Student: Which surface of the target does the binder cover? The target is a glycerophosphodiester phosphodiesterase from Cohaesibacter, and its partner is a 65-residue minibinder.

Target sequence: MPNQDLSWLTRRPIAHRGLHDVTQGRVENCRQSFDAAISHDFSIELDVQITKDGKAAVFHDYSLERLTNGTGRLDEMTLSELSLVSFKNGSDPIEELPSLLAHIDGRVPLVIELKTPKVQDGRLERAVAASLSTYDGPVALMSFSPMVVTELHQVTDRPRGIVSCDFFRDKDGADLPDEERYQLTHLLHAGVSKPDFISYCQKDFPAPSVDLMKALTGLPVICWTTKSVEDHIWALKHCDQVTFEGYDPDAIAD

Starting binder: DLEDVKKLFKELVNSTDPKFSKSEVHDSLKSVWKKNDFDDKEIAALKILLDILLDRYFEKKKKKK

Tutor: It covers a mostly helical, largely nonpolar patch from target Tyr182 to around Thr217, plus the target's N-terminus, chiefly with its own third helix. All structures and binding outcomes here are computed rather than measured. Each candidate is made from the baseline, the best design so far, and compared with it.

Student: If binder Leu53 were swapped to Ile, would binding suffer?

Tutor: No, it is predicted to hold steady. Both isomers rest against target Met213, Leu216 and Thr217, so this spot seems to accept either shape. The baseline keeps Leu.

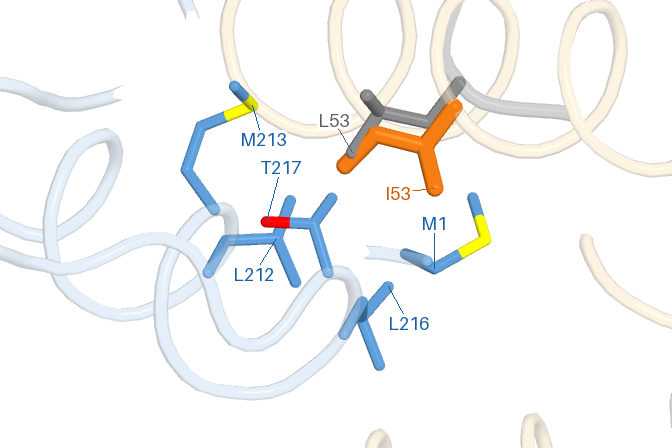
Binder Leu53 to Ile near target Met213, Leu216 and Thr217, with the old side chain gray, the new one orange and target residues blue. Each close-up shows one of several predicted models, with close polar atoms joined by dashes; the discussion ignores those that don't recur across predictions.

Student: What is the expected affinity change for Phe9 to Tyr?

Tutor: A decrease. This first-helix ring keeps target Leu216 but loses target Met1, as does binder Tyr57. The added hydroxyl may be unwelcome among nonpolar neighbors. Phe stays.

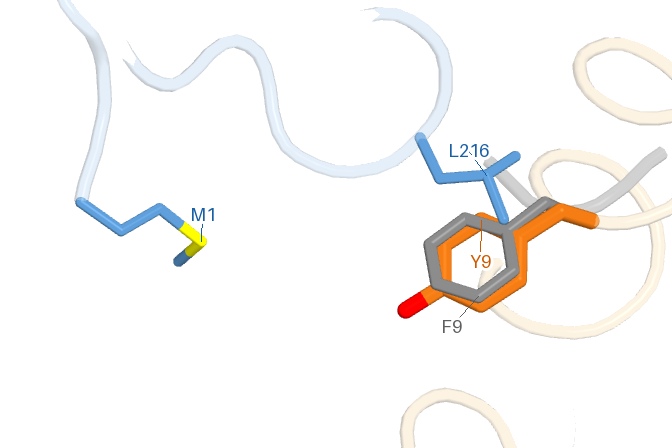
Binder Phe9 to Tyr, with target Met1 and Leu216.

Student: Does combining Asp1 to Arg, Asp39 to Thr, Ala45 to Thr and Leu53 to Ile weaken or strengthen the association?

Tutor: It strengthens it in the model, and all four swaps enter the baseline. Loop positions 1 and 39 make no lasting target contact before or after. In the third helix, Thr45 lies against target Tyr182 and His186 as Ala did, but its hydroxyl offers a hydrogen bond to Tyr182 in place of a backbone one. Ile53 adds target Leu212, and the first helix rearranges its contacts. Thr45 is a plausible contributor, since Ile53 alone makes little difference, but the credit cannot be assigned to one swap.

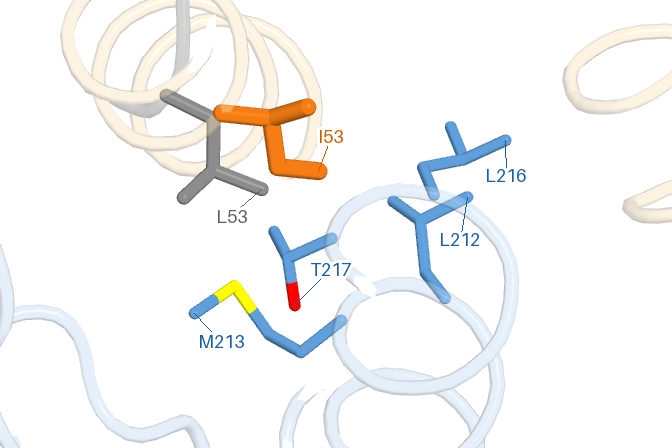
Binder Leu53 to Ile, with target Leu212, Met213, Leu216 and Thr217.

Student: How does Leu2 to Phe compare with the baseline in affinity?

Tutor: Its predicted affinity matches closely. At the start of the first helix, Leu touches target Pro208 and Leu212, while Phe reaches only Pro208. This position appears forgiving, and Leu remains.

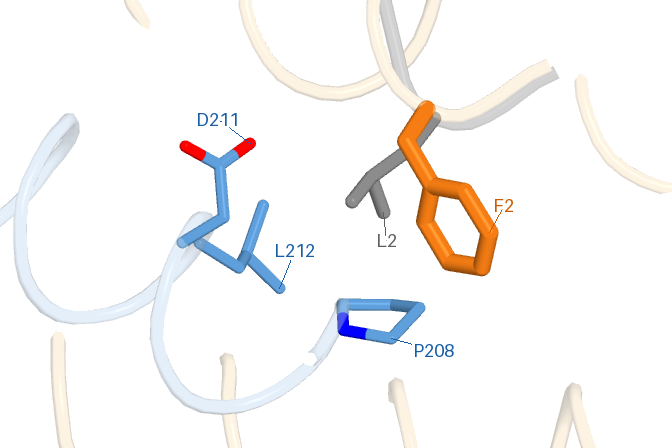
Binder Leu2 to Phe, with target Pro208, Asp211 and Leu212.

Student: Would binding suffer with Lys63 to Glu?

Tutor: No, it is expected to stay level. Near the third helix's end, Lys leans on target Met1, whereas Glu only grazes Met1, Pro2 and Asn3. Charge seems to matter little here. The baseline stands.

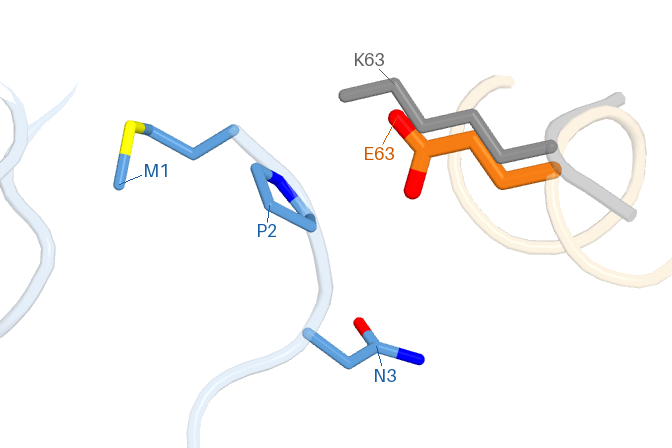
Binder Lys63 to Glu, with target Met1, Pro2 and Asn3.

Student: What affinity change is expected for Phe9 to Leu?

Tutor: A drop, so Phe is kept. Both touch target Leu216, so the contact partner alone does not explain it. With Tyr also falling short, the site may prefer a wholly nonpolar aromatic ring.

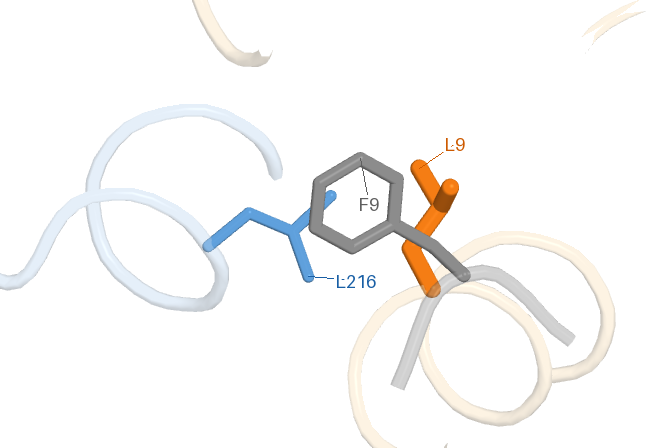
Binder Phe9 to Leu beside target Leu216.

Student: Does Lys41 to Gln weaken or strengthen the association?

Tutor: Neither, by prediction. This third-helix residue lets go of target Tyr182. Elsewhere, some first-helix contacts disappear while binder Trp33 picks up target Leu212 and binder Leu46 picks up target Pro208, perhaps evening things out. Lys stays.

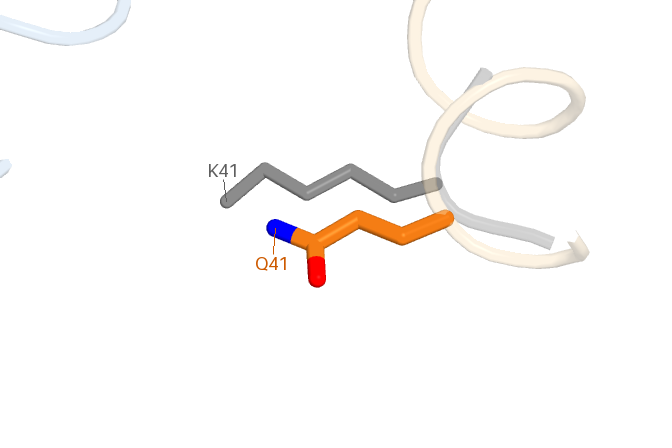
Binder Lys41 to Gln, with the old binder laid onto the new pose and no target residue near enough to draw.

Student: How does a candidate with Val5 to Leu, Ile52 to Thr, Ile53 to Val and Lys63 to Arg compare?

Tutor: It falls short of the baseline in computed affinity and is dropped. Leu5 sits more fully against target Leu212, but position 52 loses target Leu188 and Met213, position 53 loses Leu212 and Met213, and position 63 loses Met1. Shrinking two central side chains, and making one polar, probably loosens the hydrophobic packing, though the swaps' effects are not separated.

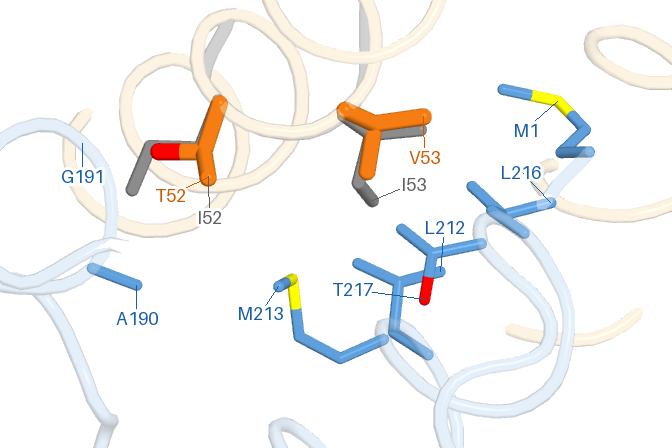
Binder Ile52 to Thr and Ile53 to Val, with target Ala190, Gly191, Leu212, Met213, Leu216 and Thr217.

Student: If Glu59 were swapped to Val, would binding suffer?

Tutor: Yes, predicted binding suffers. Neither residue holds a target contact, so the contacts offer no explanation. Valine's lower helix propensity might unsettle the third helix. Glu remains.

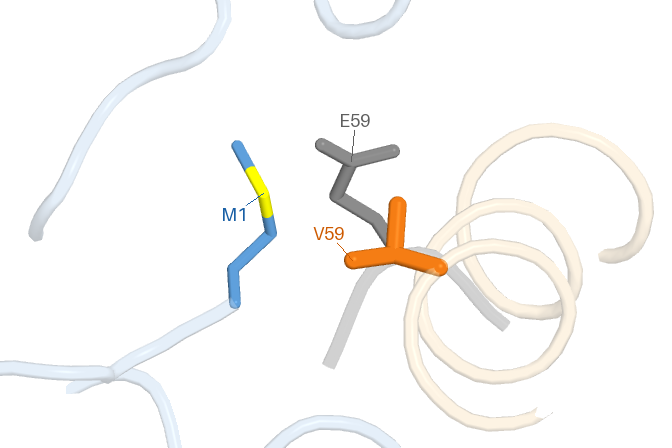
Binder Glu59 to Val, with target Met1.

Student: What is the expected affinity change for Lys10 to Leu, Ile53 to Trp, Lys63 to Leu and Lys64 to Ile together?

Tutor: A large decrease, and none is kept. Trp53 reaches target Ala190 and Leu219 but gives up Leu212 and Leu216. Position 10 also loses target Leu216, and positions 63 and 64 leave target Met1. The bulky indole may fit poorly where Ile sits, but the other swaps could share the blame.

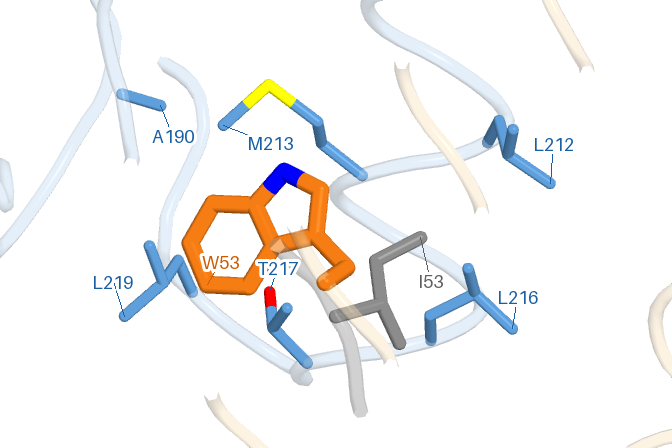
Binder Ile53 to Trp, with target Ala190, Leu212, Met213, Leu216, Thr217 and Leu219.

Student: Does Arg56 to Val weaken or strengthen the association?

Tutor: It is predicted to strengthen it, and Val56 joins the baseline. On the third helix, Arg lies against target Leu219, while Val meets target Gly191 and Lys194. The binder shifts, bringing its Leu46 onto target Pro208 and Leu212 and shedding some first-helix contacts. A compact, neutral side chain may nestle better against glycine and avoid placing a positive charge near Lys194.

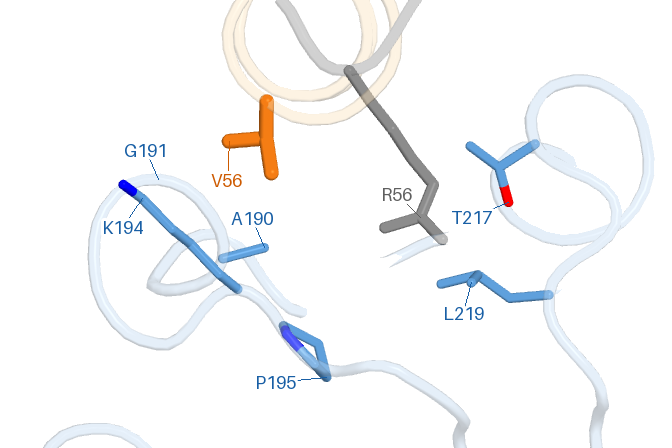
Binder Arg56 to Val, with target Gly191, Lys194 and Leu219.

Student: How does Phe38 to Tyr compare with this baseline?

Tutor: Its modelled affinity falls far short. In this binder loop, Phe only brushes target Pro208, whereas Tyr presses against it. The extra contact does not explain the loss, though partly burying a hydroxyl could be costly. Phe stays.

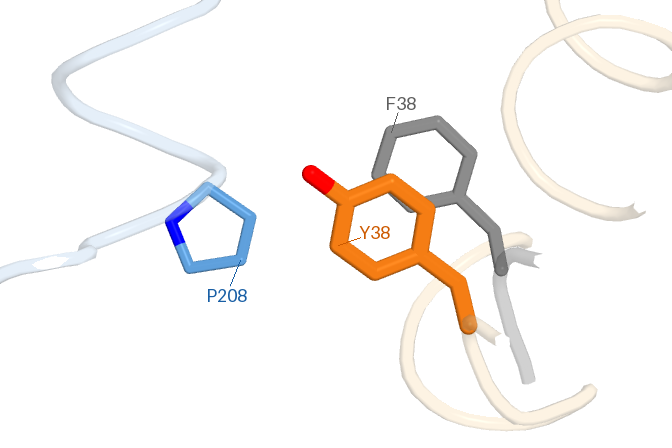
Binder Phe38 to Tyr beside target Pro208.

Student: Would binding suffer with Ile52 to Val?

Tutor: No, it holds steady in the prediction. Val keeps target Ala190 and loses Leu188, so a slightly smaller nonpolar side chain seems sufficient. The baseline retains Ile.

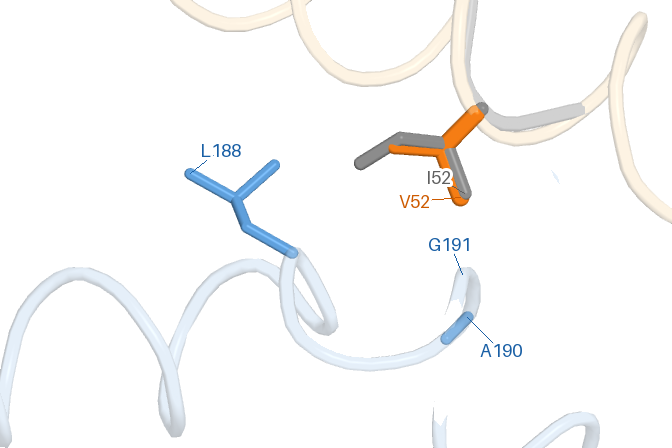
Binder Ile52 to Val, with target Leu188, Ala190 and Gly191.

Student: What affinity change is expected for Thr45 to Ser?

Tutor: A steep decrease. Ser still touches target Tyr182 and His186, but the hydrogen bond to Tyr182 reverts to a backbone one, and binder Leu49 loses target Leu188. Threonine's methyl group may both fill space and orient the hydroxyl. Thr is kept.

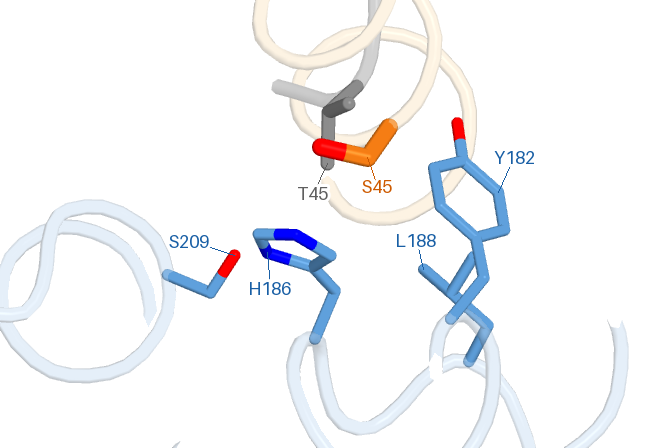
Binder Thr45 to Ser, with target Tyr182, His186 and Leu188.

Student: Does Phe20 to Lys weaken or strengthen the association?

Tutor: It weakens the predicted association, so Phe remains. This loop position has no persistent target contact either way, leaving the result unexplained. The ring might support the binder's own fold.

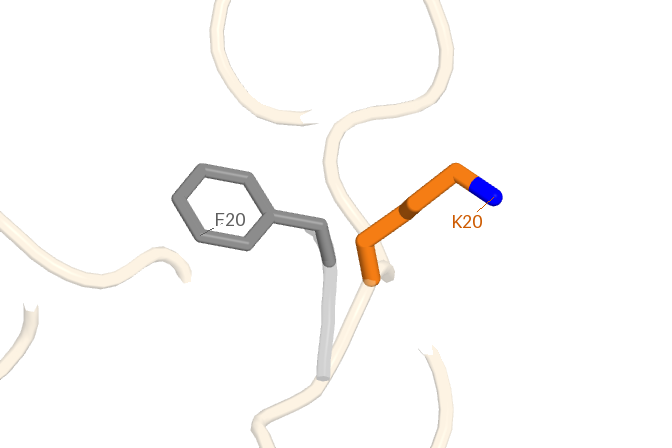
Binder Phe20 to Lys, with no target residue close enough to show.

Student: How does Thr45 to Tyr compare with the baseline?

Tutor: It falls far below in predicted affinity. Tyr keeps target Tyr182 and His186 and adds Leu188, but the hydrogen bond is gone. Together with Ser, this suggests that the site rewards a precisely placed hydroxyl more than bulk. Thr stays.

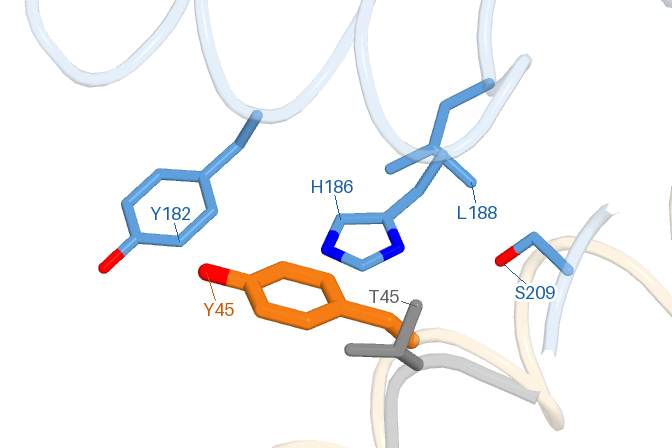
Binder Thr45 to Tyr, with target Tyr182, His186 and Leu188.

Student: If Glu42 were swapped to His, would binding suffer?

Tutor: Yes, it is predicted to suffer badly. Glu skims target Pro208, His makes no stable contact, and binder Leu2 and Ile48 lose target Leu212 and Leu188, respectively. So light a direct contact hardly explains the drop; an acidic residue early in the third helix may help stabilize it. Glu is retained.

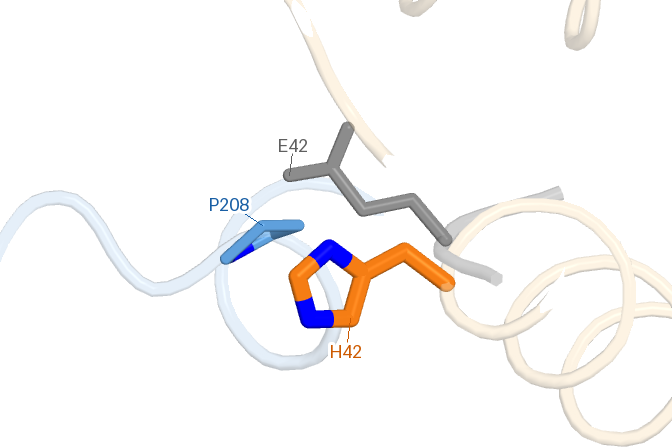
Binder Glu42 to His, with target Pro208.

Student: What is the expected affinity change for Phe9 to Tyr, Leu49 to Phe, Ile53 to Val and Tyr57 to Lys together?

Tutor: A large decrease, and the candidate is discarded. The binder cannot be placed reliably, so its new contacts are unknown. In the baseline, Leu49 touches target Leu188, Ser209, Leu212 and Met213, while Phe9 and Ile53 share target Leu216. Binder Tyr57 meets target Pro2, Met213, Thr217 and Leu219 and hydrogen-bonds to the Pro195 backbone. Changing all four probably disrupts the interface's core, with no single culprit identifiable.

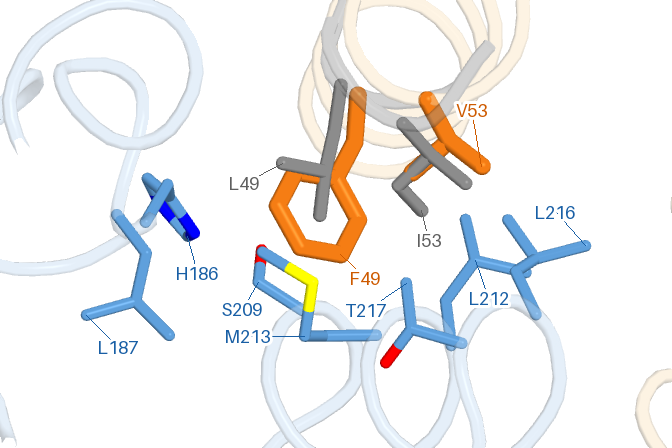
Binder Leu49 to Phe and Ile53 to Val, with target Ser209, Leu212, Met213, Leu216 and Thr217.

Student: Which design is best overall?

Tutor: The one carrying Asp1 to Arg, Asp39 to Thr, Ala45 to Thr, Leu53 to Ile and Arg56 to Val. It is predicted to bind better than the start, with a confidently modelled interface.

Its sequence: RLEDVKKLFKELVNSTDPKFSKSEVHDSLKSVWKKNDFTDKEIATLKILLDIILDVYFEKKKKKK

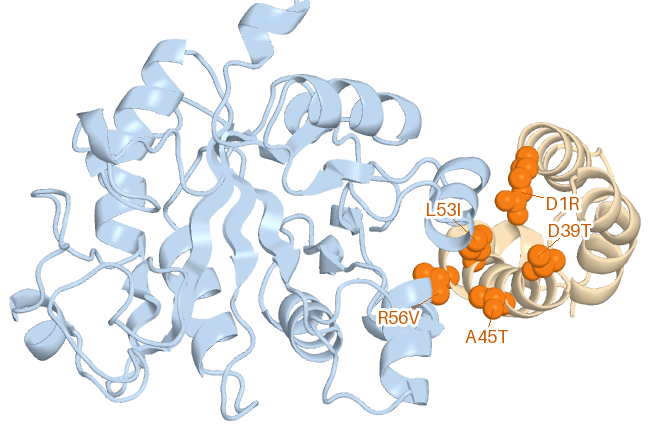
The whole final complex, with the target pale blue, the binder pale orange and side chains that differ from the start as orange spheres.

Student: What does this target want from a binder?

Tutor: The predictions favor a nonpolar helical face, with binder Leu46, Ile48, Leu49, Ile52 and Ile53 covering target Leu188, Pro208, Leu212, Met213 and Leu216. Medium aliphatic side chains suit it, with Val tolerated at 52 and Leu comparable at 53 in the starting design.

At one end, they favor binder Thr45, small, branched and hydrogen-bonded to target Tyr182. At the other, they favor compact Val56 against target Gly191 and Lys194. Binder Tyr57 and Phe58 extend the face over target Thr217, though neither is tested alone, and binder Phe9 supplies a plain aromatic ring beside target Leu216.

They disfavor Ser or Tyr at binder position 45, Tyr or Leu at 9, and the combinations that shrink or enlarge the central side chains. They also caution against casually replacing binder Phe20, Phe38, Glu42 or Glu59: a residue with little or no target contact can still matter to predicted binding.